A protein surface that mixes exposed hydrophobic side chains with charged groups and open loop backbone poses a chemical problem: a binder has to cover the greasy parts without stripping water from polar groups and leaving them unpaired. The site here, on a bacterial thioredoxin-like fold domain-containing protein, was such a surface. The binder was an antibody Fv, with its heavy chain (HC) and light chain (LC) each numbered sequentially. All structures and binding outcomes described here were estimated by computation, and none was measured.

Target sequence: MEIKILGTGCSNCKKLEANTKEAVKELNVDAQIIKVEDIRDIMKYGVMRTPAIVINEKVKMFGKVCTVDEIKKYISDEK

Starting design: VH: QVQLVQSGAEMKKPGSSVKVSCKASGGDFDVALFDWVRQAPGQGLEWMGGIDLEYGDAKYAEKFQGRLTITADRATNTAYMELSSLRFEDTAIYYCARTYLLSAGNTASDYWGQGTLVTVSS VL: DIVMTQSPLSLPVTPGEPASISCRSNQSFLGSLPNAELNWYLQRPGQSPQVLIYFAIIRFPGVPDRFSGSGSGTDFTLKISRVEAEDVGVYYCMQDDGDDVTFGPGTKVDIK

Backbone model:
Amino acid sequence: MEIKILGTGCSNCKKLEANTKEAVKELNVDAQIIKVEDIRDIMKYGVMRTPAIVINEKVKMFGKVCTVDEIKKYISDEK
Amino acid sequence: QVQLVQSGAEMKKPGSSVKVSCKASGGDFDVALFDWVRQAPGQGLEWMGGIDLEYGDAKYAEKFQGRLTITADRATNTAYMELSSLRFEDTAIYYCARTYLLSAGNTASDYWGQGTLVTVSS
Amino acid sequence: DIVMTQSPLSLPVTPGEPASISCRSNQSFLGSLPNAELNWYLQRPGQSPQVLIYFAIIRFPGVPDRFSGSGSGTDFTLKISRVEAEDVGVYYCMQDDGDDVTFGPGTKVDIK
Repeated sequence: MEIKILGTGCSNCKKLEANTKEAVKELNVDAQIIKVEDIRDIMKYGVMRTPAIVINEKVKMFGKVCTVDEIKKYISDEK
Repeated sequence: QVQLVQSGAEMKKPGSSVKVSCKASGGDFDVALFDWVRQAPGQGLEWMGGIDLEYGDAKYAEKFQGRLTITADRATNTAYMELSSLRFEDTAIYYCARTYLLSAGNTASDYWGQGTLVTVSS
Repeated sequence: DIVMTQSPLSLPVTPGEPASISCRSNQSFLGSLPNAELNWYLQRPGQSPQVLIYFAIIRFPGVPDRFSGSGSGTDFTLKISRVEAEDVGVYYCMQDDGDDVTFGPGTKVDIK
């Protein structure tokens, strides 16, 4: 499972990454967390706002910092 | 075609409240965010707040905290704003705007409603 | 306190000539990266705003390539390489830092 965090290294991007690491740990899933920080690569996902979370190439949310519980739901929906 | 249709113009007295709706129609959405932006006569754009459609998490500009409530109804693809304790300076055109990710591809989309004039007068 | 400024506030133009609009965040983050995303909007007379540029440099689909954005940090520029009559209106920069959205005061572009 690949989980991508889209964002240019902002404080909210870092918080989303931290919440994502916690969600993966709590669910005990085998997931790679990948940061995408180049604007040209970010825009290819079709988002206009960051931070964003992408799981298995599907954008789950953008423009907010998802909670650990929301991220756990997104991960579970992919299984 | 995606359209944002807002409720009609309102005439209000100071101290009252106004509720404006913004209905999205046309198209399937994977993710949607609503924002409310107002424009007083002859003035610039002012962001008021926004909400995500899925979880209904609202955020507000500090200026409007305590007076503004933003809600959303996923079943009807409609966002609402309610501004209370209206003042003369709240006279403005109120716009909703949506940022979408359409199901039919990863294409950025940004749509604005037609605007809702709210006039506050005695 | 984040304040967005634009220069000039009024910009008379001649069709066919270039135009440039500046946007500046009034923050001093020496040694820090700004935590902001910058968009440019055009509001034509009597219309709702429309996005031209997002992420400071990316043209929105369908926007003519005569529009370009540049800049980083606290200083950003919108350029129109060759102004056309339909470019008349008010141009706003907008900063989105994930928590708050702030518009600049606008730059009114009119034909001379």

In the starting model, the HC covered target M61 and F62, while the LC lay against target I39, I42 and T50, and both chains met target M48. HC D35 and LC D96 formed salt bridges with target R49, as did HC D52 and D57 with target K64. Each variant was made from the best design so far and compared with it.

The first variant paired HC S109->G with LC Y54->F and was strongly disfavored by the calculation. HC S109 had only grazed target M48, whereas LC Y54, a framework residue, had packed against it. Both changes removed a hydroxyl, and glycine may also have loosened CDR-H3, but the variant could not be placed reliably on the target, so the cause remained unclear.

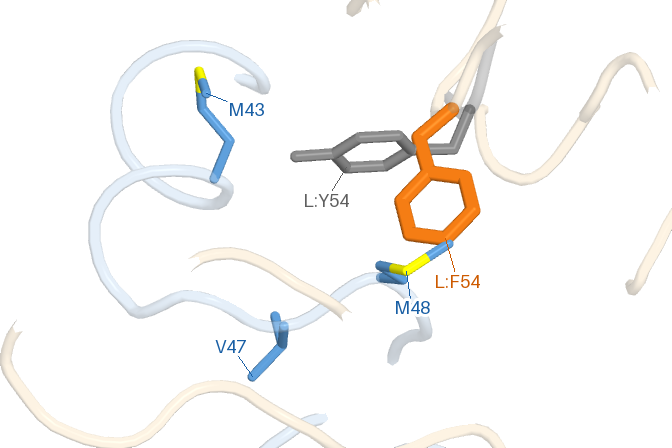
LC Y54->F near target M43, V47 and M48, with the variant laid onto the earlier pose, the old side chain gray, the new one orange and target residues blue. The close-ups each come from a single predicted structure, whose polar contacts are dashed; the text follows the consensus of the predictions, so the two can differ.

HC L33->V, on its own, was also strongly disfavored. The CDR-H1 leucine had rested on target R49 and F62, and with valine there was no dependable model of the complex. Valine is a carbon shorter and branches next to the backbone, so it may have lacked the reach to fill this space.

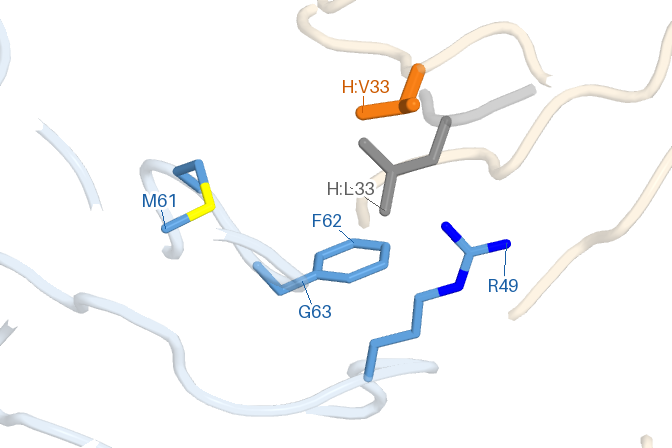
HC L33->V beside target R49, M61, F62 and G63.

The calculation favored HC Y55->F, which became the best design so far. In CDR-H2, the tyrosine had lain against target M61, E70 and Y74. Phenylalanine kept E70 and Y74 and exchanged M61 for K73, while HC D52 picked up the contact with M61. The hydroxyl had shown no hydrogen bond to the target, so removing it plausibly spared the cost of burying a polar group while preserving the ring's packing.

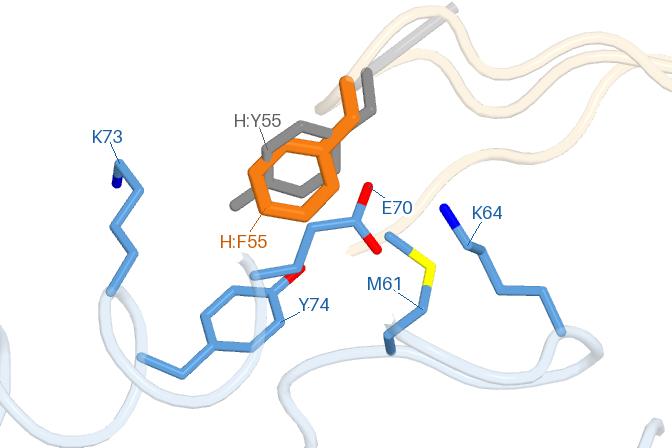
HC Y55->F among target M61, K64, E70, K73 and Y74.

A variant combining HC V31->L, HC L33->W, HC N106->S and LC F55->Y was disfavored. HC L31 extended its packing from target M61 and F62 to V59 and K60. HC W33 added target K64 and a hydrogen bond to the F62 backbone, and HC S106 made a backbone hydrogen bond with target G46. LC Y55 stayed in the patch around target I39, I42 and M48 and bonded to the backbone of V47 and R49. HC D52, however, lost target M61. The added contacts may have come with crowding or a cost in desolvation, though no single change could be blamed.

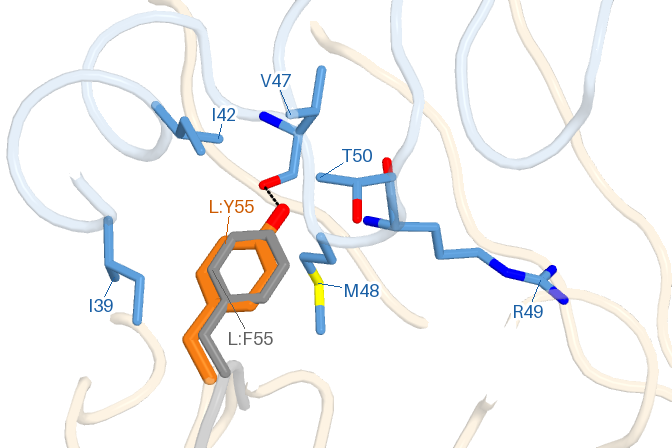
LC F55->Y against target I39, I42, V47, M48, R49 and T50.

LC N35->G left the prediction essentially unchanged and was not kept. The CDR-L1 asparagine had packed on target I39, which glycine only brushed, suggesting that this contact contributed little.

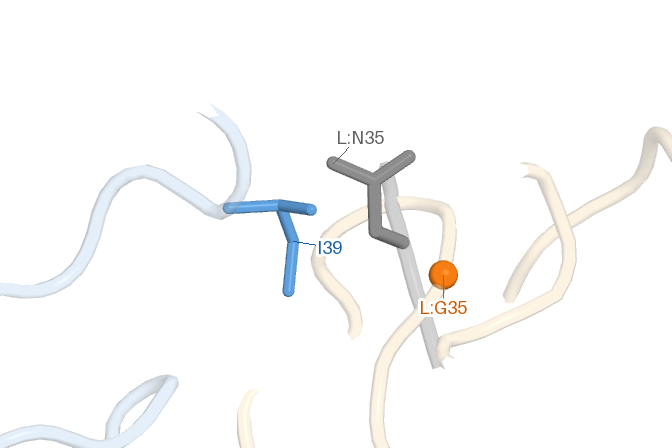
LC N35->G next to target I39.

Together, HC L101->V and LC Y54->F were disfavored by the calculation. In CDR-H3, valine kept the leucine's contact with target G46 but traded V59 for V47 and F62. LC F54 still packed on target M48, and several HC contacts were gained elsewhere, so the contacts did not explain the decline. LC Y54->F had now appeared in two disfavored variants, which cast suspicion on it without isolating it.

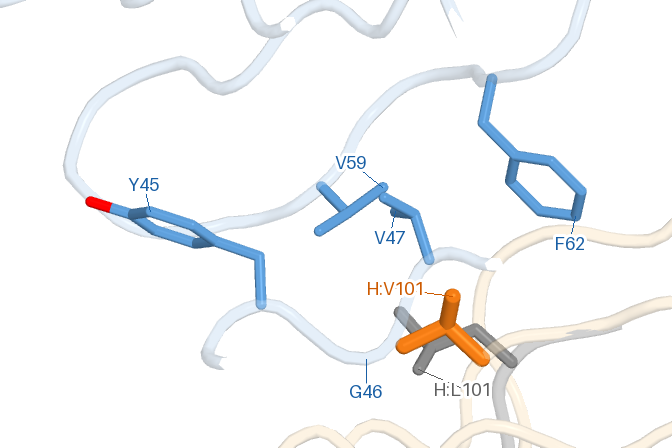
HC L101->V near target Y45, G46, V47, V59 and F62.

With LC D97->M, the calculation showed no real preference, and aspartate stayed. This CDR-L3 residue hydrogen-bonded to target N12 through its backbone both before and after. Such a bond can survive a new side chain, which probably explained the tolerance.

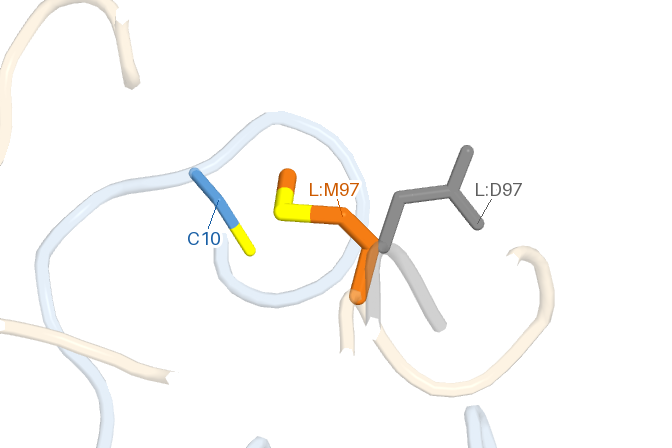
LC D97->M in the vicinity of target C10.

The combination of HC E54->L, HC T99->V, HC Y100->L and LC I58->Y was heavily disfavored. HC E54 had packed on target M61 and formed a salt bridge with K73, HC T99 had met target R49 and F62, and HC Y100 had barely reached F62. LC I58 had sat on target I39 and M43. The variant had no trustworthy pose, so the lost charge pair, the altered CDR-H3 and the bulkier LC residue all remained possible causes.

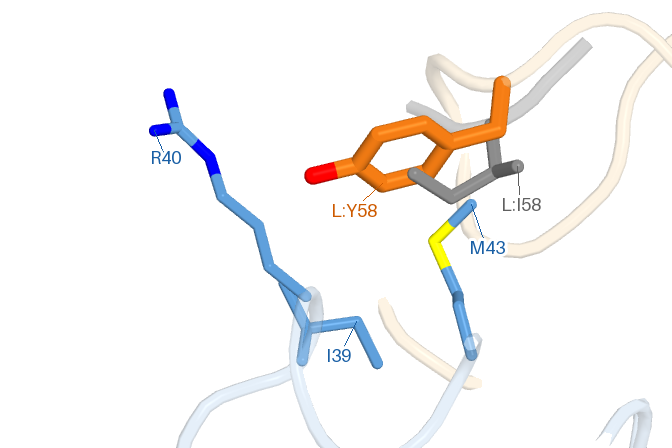
LC I58->Y beside target I39, R40 and M43.

LC L33->Y made no appreciable difference to the calculation and was set aside. The leucine in CDR-L1 had skimmed target T8 and G9, and tyrosine found no lasting contact. An aromatic ring apparently had little to offer at this edge of the site.

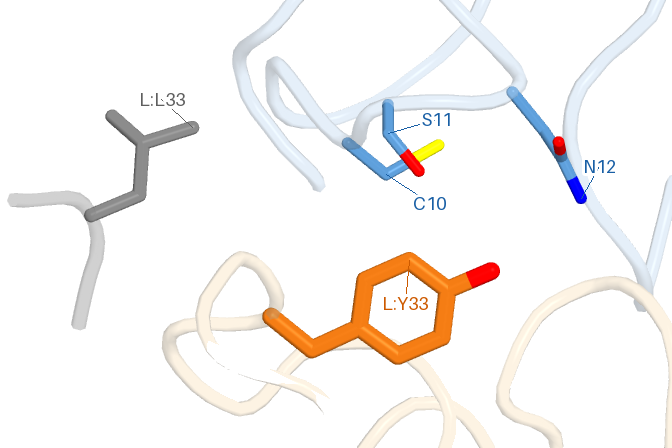
LC L33->Y near target C10, S11 and N12, with the old binder laid onto the new pose.

HC L101->M with HC T107->I came out about level and was not carried forward. Methionine gave up the leucine's packing on target G46 and V59, while position 107 only grazed target G46 with either side chain. Unless the two changes offset each other, the leucine's packing was dispensable.

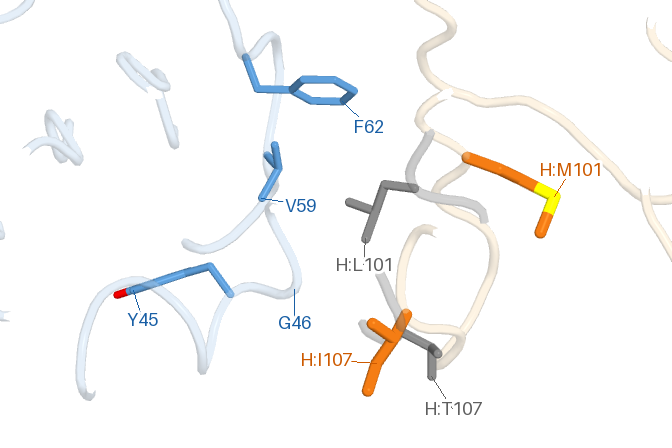
HC L101->M and HC T107->I near target Y45, G46, V59 and F62.

HC D110->E together with LC L33->D was favored by the calculation, and both entered the best design so far. Glutamate packed on target M48 as aspartate had, and HC T99 gained a contact with that methionine. LC D33 lightly touched target C10 in place of T8 and G9. The longer HC side chain may have helped enclose M48, and aspartate may have suited a largely exposed LC position, but the pair could not be separated.

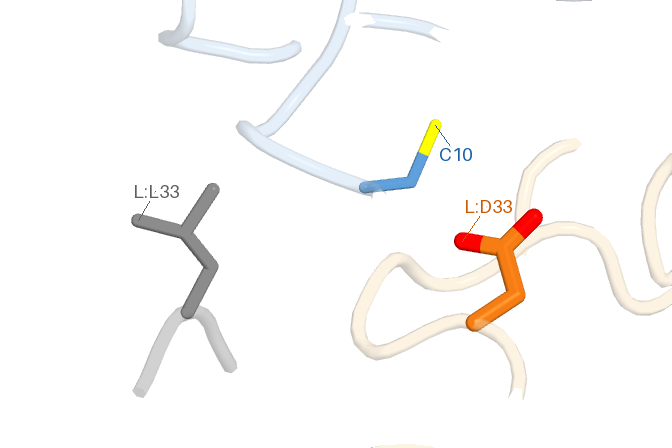
LC L33->D beside target C10, with the old binder laid onto the new pose.

The calculation disfavored HC D57->N. The CDR-H2 aspartate had formed a salt bridge with target K64 while lying close to the like-charged target E70. Asparagine replaced that repulsion with a hydrogen bond to E70 but lost the bridge. HC D52 now lay near E70, and HC T99 lost target M48. The pairing with K64 seemed to be worth more than relief from the neighboring acid.

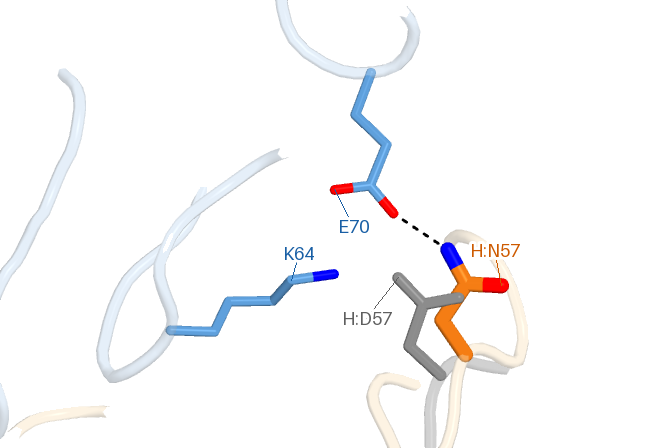
HC D57->N with target K64 and E70.

HC L101->P was neither favored nor disfavored, so leucine remained. Proline preserved the packing on target G46 and V59 and added F62, while HC N106 gained contacts with target Y45 and G46. Even a residue that restricts the backbone was accommodated, pointing to a permissive position.

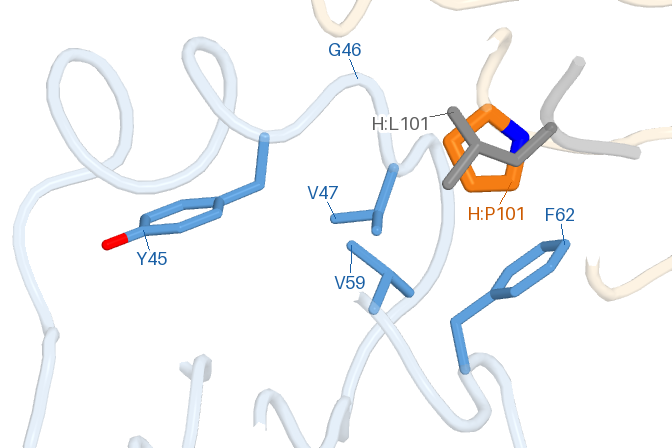
HC L101->P among target Y45, G46, V47, V59 and F62.

HC D57->G was disfavored as well as computed against the best design so far. Glycine made no steady contact with the target, and HC D52 again ended up near target E70. Asparagine and glycine differ greatly, yet both removed the salt bridge to target K64, which strengthened the inference that the negative charge mattered.

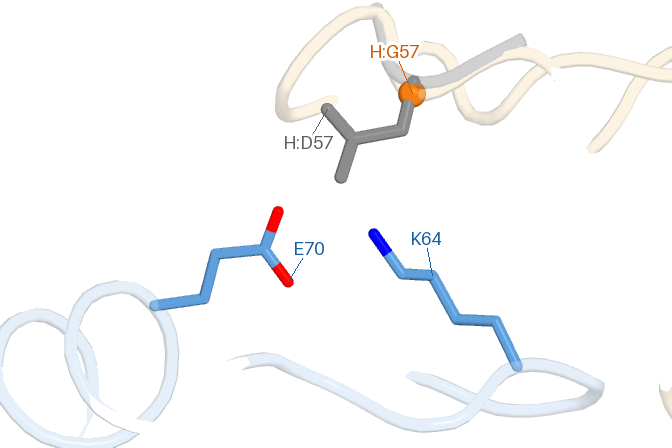
HC D57->G with target K64 and E70.

A variant carrying HC L33->I, HC L101->R, LC E37->N and LC G98->Y was favored, and it became the best design so far. HC I33 kept target F62 and G63 but let go of R49. HC R101 retained the packing on target G46 and V59 and added a hydrogen bond to the Y45 backbone. LC N37 preserved the glutamate's hydrogen bonds to the side chain and backbone of target T50, without the charge. Where LC G98 had hardly touched target N12, tyrosine packed on N12, K64 and V65. That newly covered surface was a plausible source of the gain, although the credit belonged to the group.

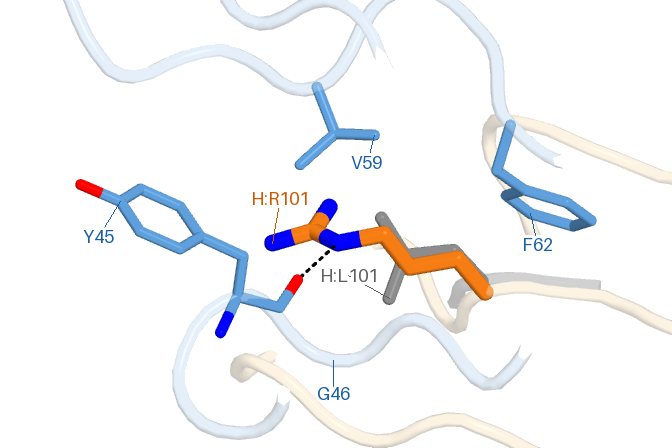
HC L101->R near target Y45, G46, V59 and F62.

LC Y54->W was disfavored by the calculation. Tryptophan still lay on target M48, but other contacts slipped: HC A108 left target V47, LC P34 lost its backbone hydrogen bond to target T8, and LC N37 stopped packing on target T50. The larger ring may have nudged the Fv out of register.

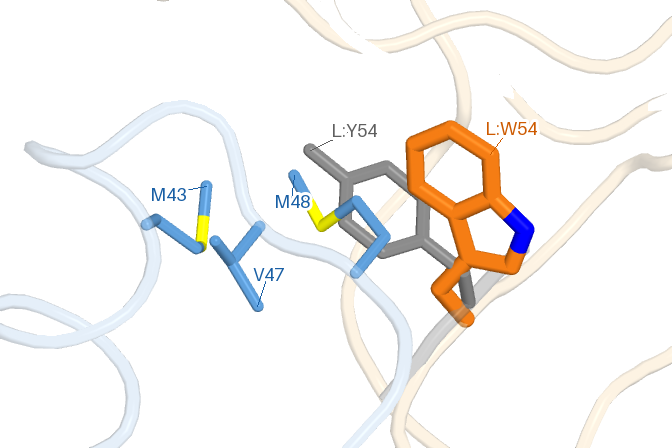
LC Y54->W beside target M43, V47 and M48.

For HC R101->V with LC A56->I, the calculation was indifferent, and neither change was kept. Valine lost the hydrogen bond to the target Y45 backbone and packed on V47, V59 and F62. LC position 56, in CDR-L2, had no steady target contact before or after. The arginine therefore seemed inessential, and the tolerance of valine here added to the earlier suspicion of LC Y54->F.

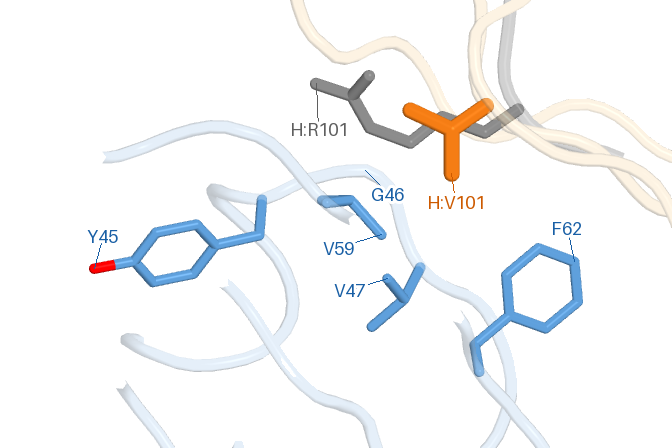
HC R101->V among target Y45, G46, V47, V59 and F62.

HC K59->L, HC N106->V, LC I58->W and LC D96->E, made together, were strongly disfavored. HC L59 removed a like-charge approach to target R49, and LC E96 kept the salt bridge to that arginine. HC V106 lost its packing on target Y45, while LC W58 added target R40 to I39 and M43. Elsewhere, the hydrogen bonds from LC P34 to target T8 and from LC N37 to the target T50 backbone disappeared. As with LC Y54->W, extra bulk may have displaced CDR-L1, but no change was isolated.

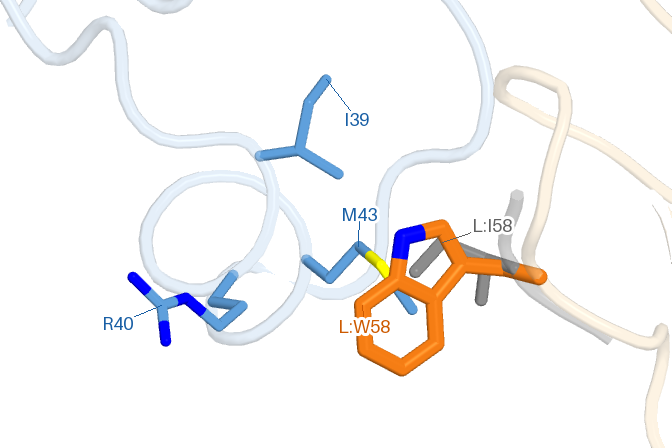
LC I58->W against target I39, R40 and M43.

The best design overall carried HC L33->I, Y55->F, L101->R and D110->E, with LC L33->D, E37->N and G98->Y. The calculation favored it strongly over the starting design, and its interface was predicted with confidence.

Final design: VH: QVQLVQSGAEMKKPGSSVKVSCKASGGDFDVAIFDWVRQAPGQGLEWMGGIDLEFGDAKYAEKFQGRLTITADRATNTAYMELSSLRFEDTAIYYCARTYRLSAGNTASEYWGQGTLVTVSS VL: DIVMTQSPLSLPVTPGEPASISCRSNQSFLGSDPNANLNWYLQRPGQSPQVLIYFAIIRFPGVPDRFSGSGSGTDFTLKISRVEAEDVGVYYCMQDDYDDVTFGPGTKVDIK

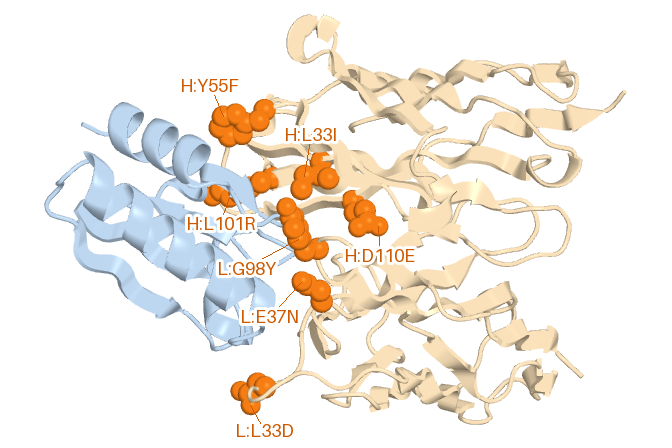
The final complex, with the target pale blue, the binder pale orange and side chains that differ from the start as orange spheres.

For this target, the predictions favored closely fitted hydrophobic packing alongside acidic partners for its basic residues. Target M48 was enclosed by LC V51, Y54, F55 and F60 and HC A108 and E110, with LC F55 and I58 covering the adjoining helix at I39, I42 and M43. Target F62 was met by HC V31, I33 and T99, and leucine or isoleucine served at HC 33. At HC 55, phenylalanine was preferred to tyrosine against target E70, K73 and Y74. HC D35 and LC D96 paired with target R49, and HC D52 and D57 with target K64, the charge at HC 57 having the most direct support. LC 37 supplied a hydrogen-bonding side chain for target T50, and tyrosine at LC 98 covered target N12, K64 and V65 as part of a favored group. HC 101 accepted varied side chains, and LC 35 and 97 each tolerated the replacement tried.

The predictions argued against shortening HC 33 to valine, removing the charge at HC 57 and enlarging LC 54 to tryptophan. Phenylalanine at LC 54 and large aromatics at LC 58 also looked risky, though they were seen only in combinations. Additional contacts were no guarantee of better predicted binding, and the calculation tended to favor designs that kept the salt bridges and the CDR-L1 hydrogen bonds in place.